The starting design is a nanobody of 118 residues that sits across strands, helices and loops of its target, a bacterial addiction module toxin of the RelE/StbE family.

Target sequence: MNYSIIFSKKALKQLKKLDKYTASLITGWLRKNIEGCTDPRQYGKGLTSNRSGEWRYRVGNYRVIAEIKDEQVIVLVVAIGHRSNIYEKQ

Starting binder sequence: QWQLVESGGGLVQAGGSLRLSCTASGFTFSDYAMGWYRQTAGNEREWVAFIQDVIGAFYADSVKGRFTISRDNAKNTVYLQMNSLKPEDTAVYYCAAIYHDDPSLSHWGQGTPVTVSS

A model of the two together, with the target as the first chain:
């Protein structure tokens, strides 16, 4: 099974706030490593506390928070941000 | 009531091209990632391509460089231009609308069959 990437509305808004170069680095990494992959957990680290099912990818100084939807074969990107403020409410 | 109506499937020789269209109604088109899946007999549906506003298109490795997805929000339509078709592309192609915030909330078309003869 090959996973596809979908961005939530929140993640799209966060991506639009980044400069073009940074947004391209993040989307480029996702296209190279996660788009079409068979194991979306090959990279990154699971978040297990109160956020069961969430996964974190690291792209330079930025973090990508995702929900891995195995039944739909989708990696849903739910948040994107700088490592220092990724967990702040938006 | 929502609808997804596919068109453009058919029989084509290997190396040929087809253009699939899918017109949506009854839901807010911009709230959905639009895309295509395909299914052969006895297999699970396979993701082919998605397009989201702002970020652009994503493709399965098996179709990169040969297929191009696009959307026209004014016409509520998504297209799949399929070039350099191979017999292994033979499948029923389904239009899909996947809700951005909850992929379990999705709409599926009836499917349009594509046959690529060798």
């Amino acid at each position: 099974m090959n996973y596809s990437i979908i961005f939530s509305k929140k993640a799209l808004k966060q991506l639009k706030k980044l400069d073009k170069y940074t947004a391209s680095l993040i989307t480029g990494w996702l296209r190279k490593n996660i788009e079409g992959c068979t194991d979306p957990r090959q990279y990154g680290k699971g978040l297990t506390s109160n956020r069961s099912g969430e996964w974190r990818y690291r792209v330079g100084n930025y973090r990508v928070i995702a929900e891995i939807k195995d039944e739909q074969v989708i990696v849903l990107v739910v948040a994107i941000g700088h490592r220092s403020n990724i967990y702040e409410k938006q | 009531q929502w609808q997804l109506v596919e068109s453009g499937g058919g029989l084509v020789q290997a190396g040929g091209s087809l253009r699939l269209s899918c017109t949506a109604s009854g839901f807010t088109f911009s709230d959905y990632a639009m895309g295509w899946y395909r299914q052969t007999a006895g297999n699970e549906r396979e993701w082919v391509a998605f397009i989201q506003d702002v970020i652009g298109a994503f493709y399965a490795d098996s179709v990169k460089g040969r297929f191009t997805i696009s959307r026209d929000n004014a016409k509520n339509t998504v297209y799949l231009q399929m070039n350099s078709l191979k017999p292994e592309d033979t499948a029923v192609y389904y239009c899909a609308a996947i809700y951005h915030d909850d992929p379990s909330l999705s709409h599926w078309g009836q499917g349009t069959p594509v046959t690529v003869s060798s």

Nothing here has been assayed: every structure and every effect on binding is a model's prediction. Numbering runs sequentially along each chain, without an antibody scheme.

The binder's A33, F50 and Q52 gather around target I6, while its I55 and F58 meet target F7. Framework residue W47 rests against target Y3, S4 and E35. The binder's D31 and D101 reach target K9, and its P103 nestles beside target I74 and L76. Each variant is compared with the incumbent, the best design so far.

Could D to E at position 31 cost the binder some of its grip?

Prediction: No, the grip stays about as before. This CDR1 residue stops packing against target K9, but the longer acid keeps the salt bridge, which may be why little changes. The incumbent stands.

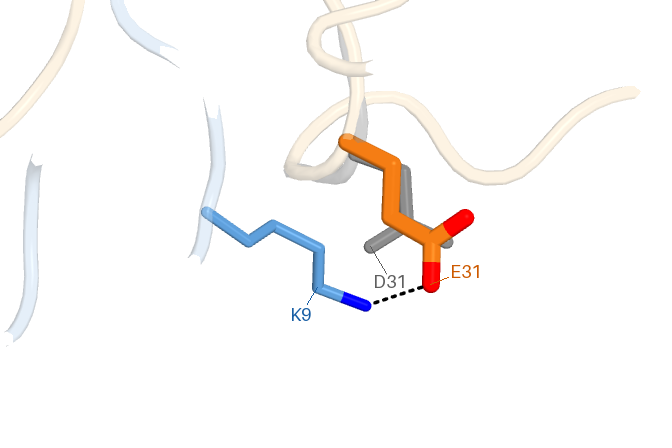
D to E at position 31 beside target K9, with the old side chain gray, the new one orange and the target blue. The close-ups each come from a single predicted structure, whose polar contacts are dashed; only those that persist from model to model count as bonds in the text.

True or false: the variant with Q to G at position 52 binds less tightly than the incumbent.

Prediction: True. In CDR2, glutamine lies against target I6 and F7 and hydrogen bonds to the backbone of F7. Glycine has no side chain for either job, and the variant cannot be placed reliably on the target.

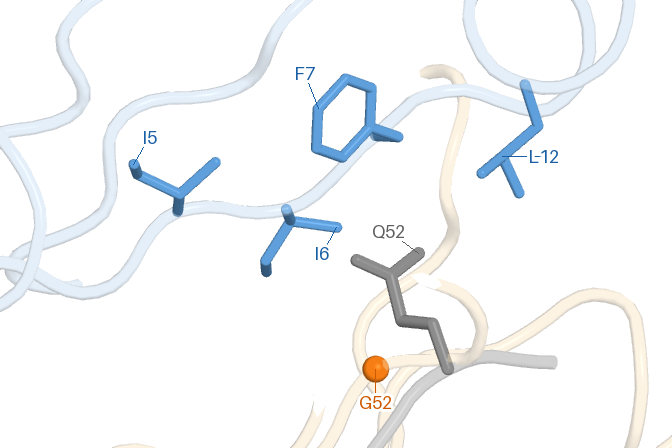
Q to G at position 52, with target I5, I6, F7 and L12.

Assume V to L at position 54 is introduced. Is binding expected to drop?

Prediction: No, it stays roughly level. Both side chains touch target K16 from CDR2, so the extra carbon appears to add nothing useful. Valine remains.

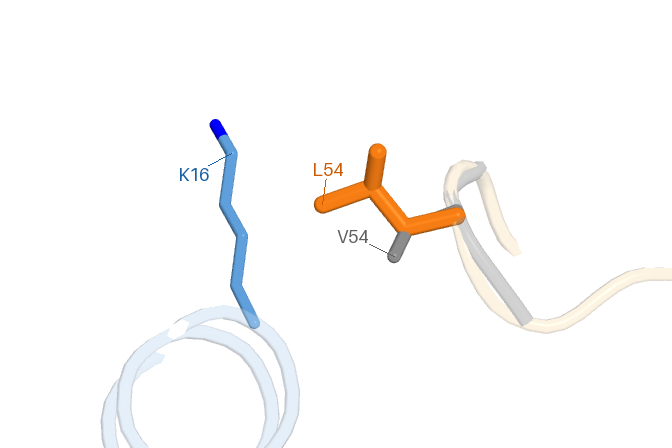
V to L at position 54, with target K16.

Which direction does affinity move with H to L at position 100?

Prediction: Hardly anywhere. In CDR3, histidine contacts target S8, and leucine reaches both S8 and K9. However, binder D101 loses its hydrogen bond to the K9 backbone. Gain and loss may cancel, and histidine stays.

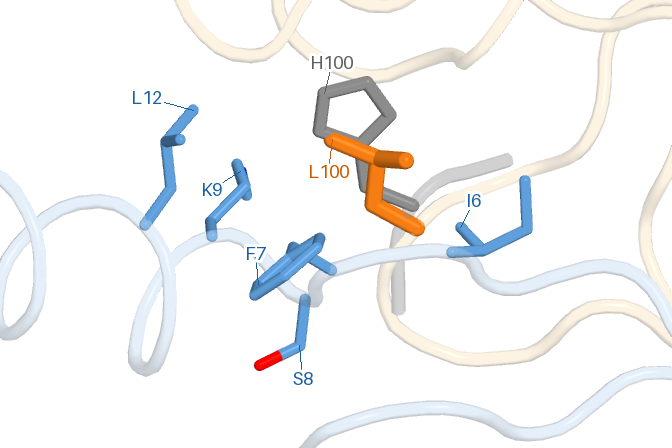
H to L at position 100, with target I6 through K9 and L12.

Is there any binding penalty from Q to F at position 52?

Prediction: Yes, there is a penalty. No dependable pose emerges. The ring cannot supply glutamine's hydrogen bond to the backbone of target F7; together with the glycine result, this suggests that the site needs a polar group at the proper reach.

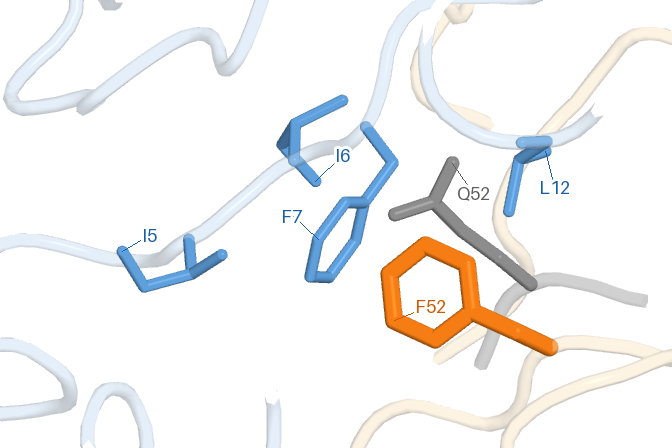
Q to F at position 52, with target I5, I6, F7 and L12.

If P to Y at position 103 were adopted, would it be worth keeping?

Prediction: No, binding declines. The CDR3 proline fits against target K69, Q72, I74 and L76, whereas the tyrosine variant's placement is uncertain. A large ring may crowd this patch, or the loop may miss proline's rigidity.

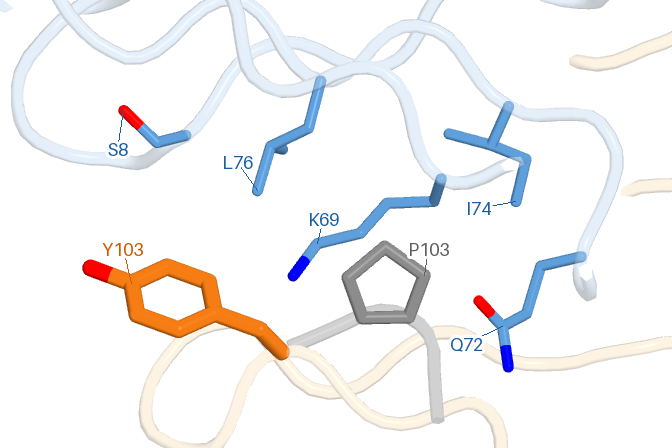
P to Y at position 103, laid onto the earlier design's pose, with target S8, K69, Q72, I74 and L76.

Could D to R at position 101 loosen the binder's hold?

Prediction: Yes, the hold loosens. This CDR3 aspartate touches target K9 and hydrogen bonds to its backbone. Arginine would bring a long, positive side chain near a lysine, plausibly a poor match, though there is no trustworthy pose to inspect.

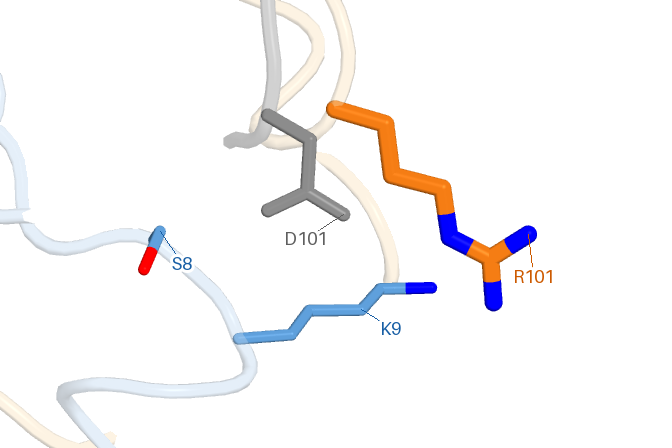
D to R at position 101, overlaid on the earlier design's pose, with target S8 and K9.

True or false: S to Q at position 106 makes the binder hold less tightly.

Prediction: False; it binds more tightly. Serine makes no lasting target contact from this end of CDR3, and glutamine only grazes target Q72, too little to explain the gain. This variant becomes the incumbent.

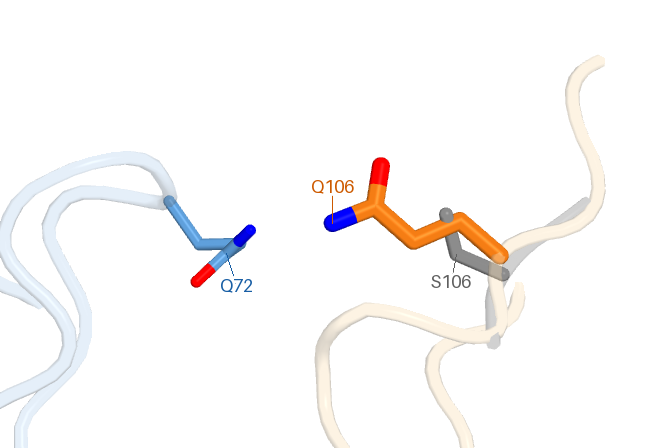
S to Q at position 106, with target Q72.

Suppose I to N at position 98 is introduced. Does binding fall?

Prediction: Yes, and steeply. Isoleucine in CDR3 rests on target I6 and I74, two hydrophobic strand residues. The asparagine variant finds no convincing pose, perhaps because burying an amide there sheds water without offering hydrogen bonds in return.

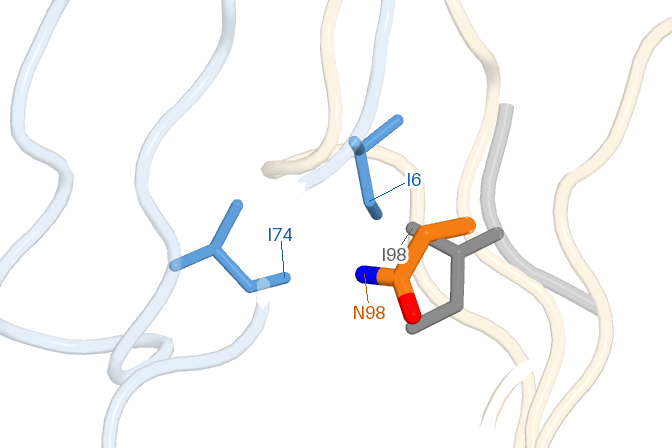
I to N at position 98, with target I6 and I74.

Which way does affinity go with I to F at position 98?

Prediction: Downward. Phenylalanine touches target I6 and I74, just as isoleucine does, so the contacts alone do not explain the loss. Hydrophobicity seems insufficient, and the ring may be too bulky.

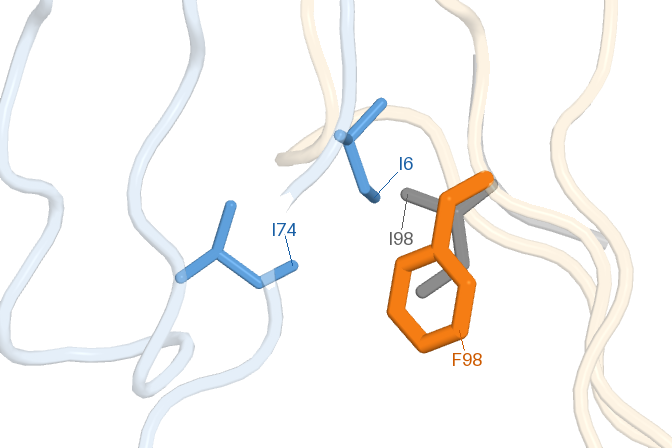
I to F at position 98, with target I6 and I74.

Does I to V at position 98 carry a binding penalty?

Prediction: None; it brings a bonus. Valine keeps the contact with target I6 and gives up I74. Read alongside asparagine and phenylalanine, this suggests a tight, nonpolar space where a smaller hydrophobic residue settles more easily. V98 joins Q106 in the incumbent.

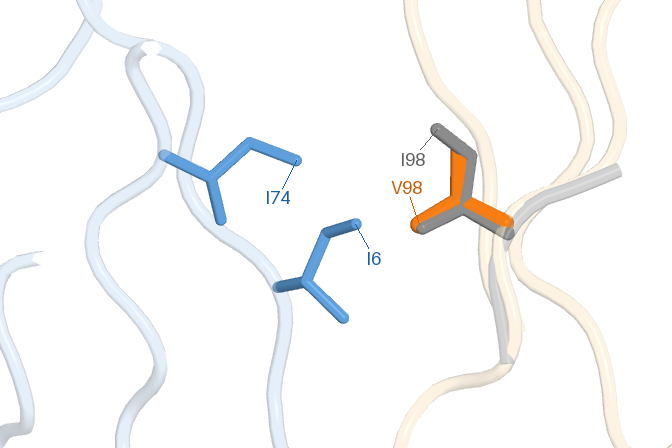
I to V at position 98, with target I6 and I74.

Would D to V at position 101 be worth keeping for binding?

Prediction: No, binding declines sharply. Valine has no side-chain oxygen to take over aspartate's hydrogen bond to the backbone of target K9. That may contribute, though how this variant sits is unresolved.

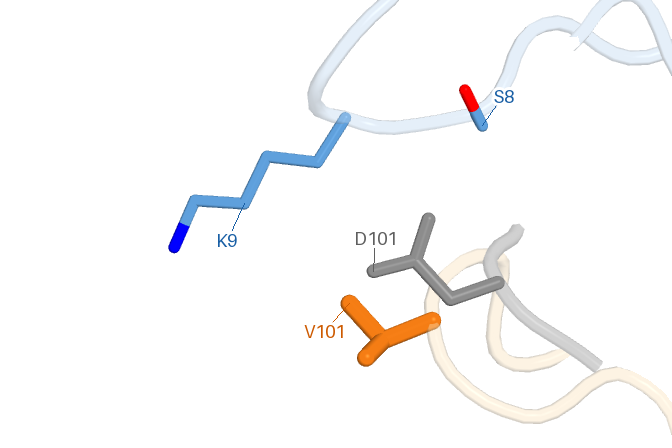
D to V at position 101, placed on the earlier design's pose, with target S8 and K9.

Could Y to K at position 59 cost the binder some grip?

Prediction: No, the grip tightens. Either CDR2 residue hydrogen bonds to target E35 through its own backbone, so no new contact accounts for the change. A positive charge near that glutamate may help. K59 is carried forward with V98 and Q106.

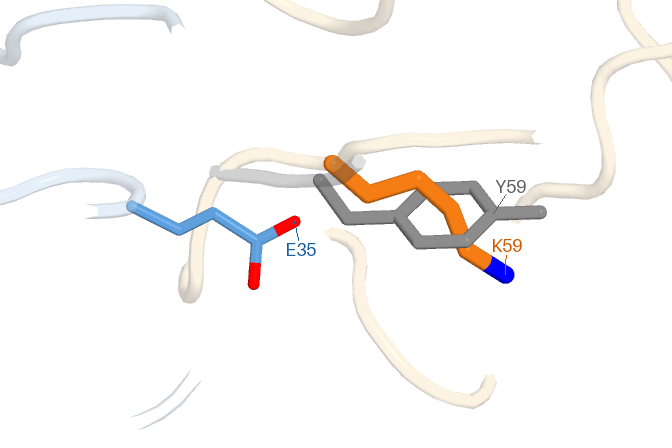
Y to K at position 59, with target E35.

True or false: with D to E at position 101, the variant binds less tightly than the incumbent.

Prediction: True, by a wide margin. Glutamate retains the charge and the hydrogen bond to the backbone of target K9, and even packs against that residue. Elsewhere, though, binder W47 loses target Y3, and binder K64 loses a salt bridge that the incumbent makes with target E35. The extra carbon may preserve the local bond only by shifting the whole binder.

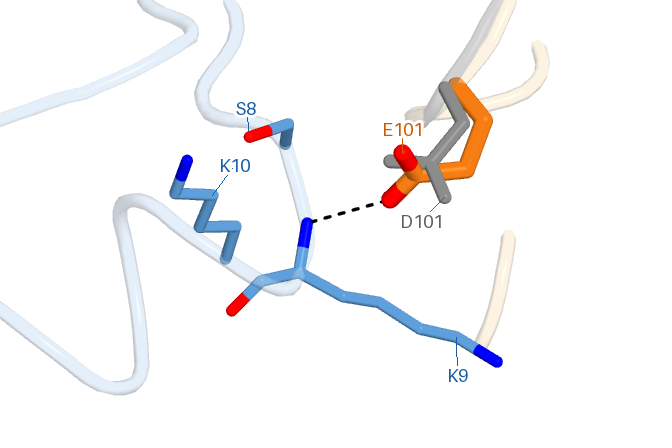
D to E at position 101, with target S8, K9 and K10.

Assume S to T at position 104 is made. Should we expect binding to drop?

Prediction: No, it holds about level. Both residues merely brush target Q72 from CDR3. Binder I55 picks up a contact with target T27 without evident benefit, and the incumbent is unchanged.

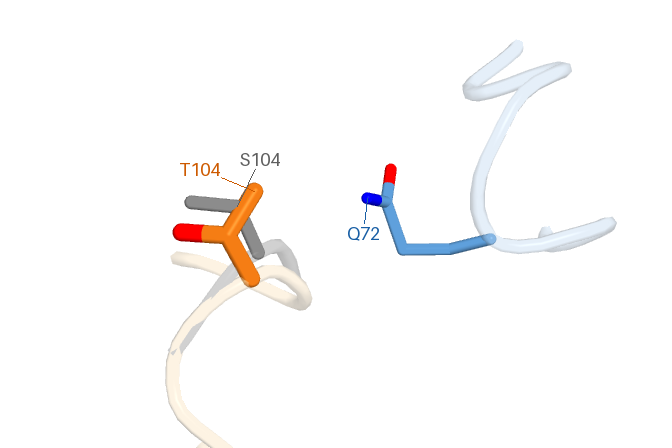
S to T at position 104, with target Q72.

Where does affinity head with F to Y at position 58?

Prediction: Down. The CDR2 phenylalanine lies among target I5, F7, R31 and E35. Tyrosine loses I5, while binder W47 parts from target Y3 and binder K64 from target E35. The added hydroxyl may keep the ring from seating in this partly hydrophobic site.

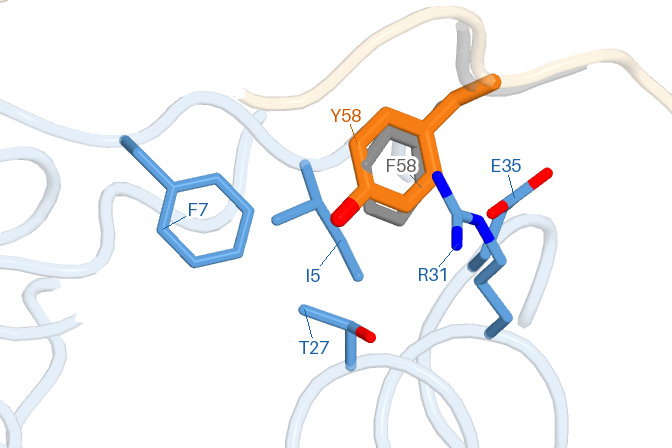
F to Y at position 58, with target I5, F7, T27, R31 and E35.

Any cost to binding from H to P at position 100?

Prediction: Yes, binding weakens. The incumbent's histidine touches target K9, whereas proline touches target I6. Binder W47 gains a backbone hydrogen bond to target N2 and contact with G36, and binder D101 now leans on target K9. These gains do not explain the loss; proline may bend CDR3 unfavorably.

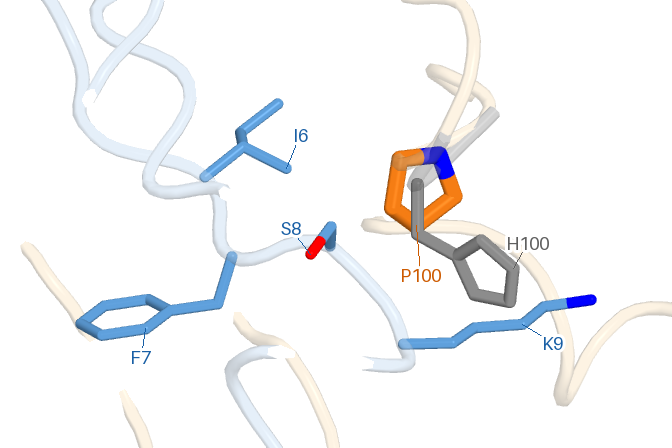
H to P at position 100, with target I6, F7, S8 and K9.

If D to T at position 101 were adopted, would it earn its place?

Prediction: No, binding falls greatly. Aspartate's hydrogen bond to the backbone of target K9 gives way to a complex with no clear arrangement. Since arginine, valine and glutamate also lose, the site appears to need both aspartate's charge and its short reach.

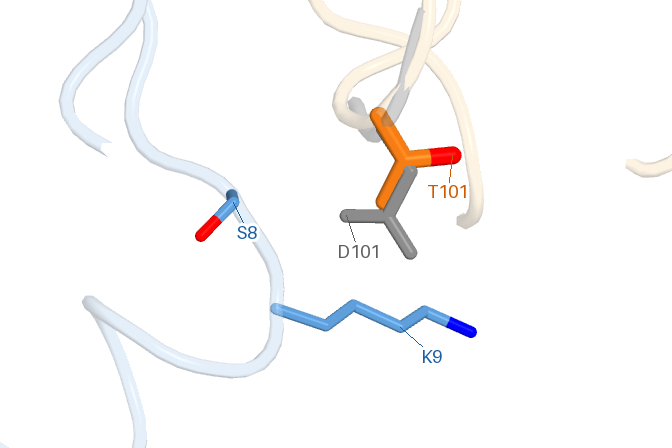
D to T at position 101, with target S8 and K9.

The best design overall combines Y to K at position 59, I to V at position 98 and S to Q at position 106. It is predicted to bind far better than the start, with moderate confidence in the modelled interface.

Final binder sequence: QWQLVESGGGLVQAGGSLRLSCTASGFTFSDYAMGWYRQTAGNEREWVAFIQDVIGAFKADSVKGRFTISRDNAKNTVYLQMNSLKPEDTAVYYCAAVYHDDPSLQHWGQGTPVTVSS

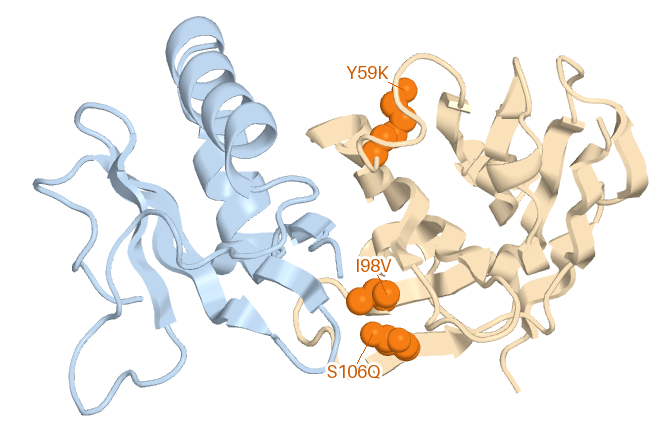
The final complex, with the target pale blue, the binder pale orange and the side chains that differ from the start as orange spheres.

What, then, does this target want? The predictions favor close nonpolar cover of its I6 and F7, supplied by binder A33, F50, I55, F58 and a compact valine at 98, with W47 and P103 on the flanks. They favor precisely sized polar partners for its backbone: glutamine at 52 for target F7 and aspartate at 101 for target K9. Near target E35 they favor lysine at 59, alongside the salt bridge from binder K64. Glutamine at 106 is also preferred, for unclear reasons.

Binder positions 31, 54 and 104 tolerate the conservative edits tried, and 100 accepts leucine. The predictions argue against an amide or aromatic ring at 98, tyrosine at 58 or 103, proline at 100, and giving up Q52 or D101, even when the substitute is as similar as glutamate is to aspartate.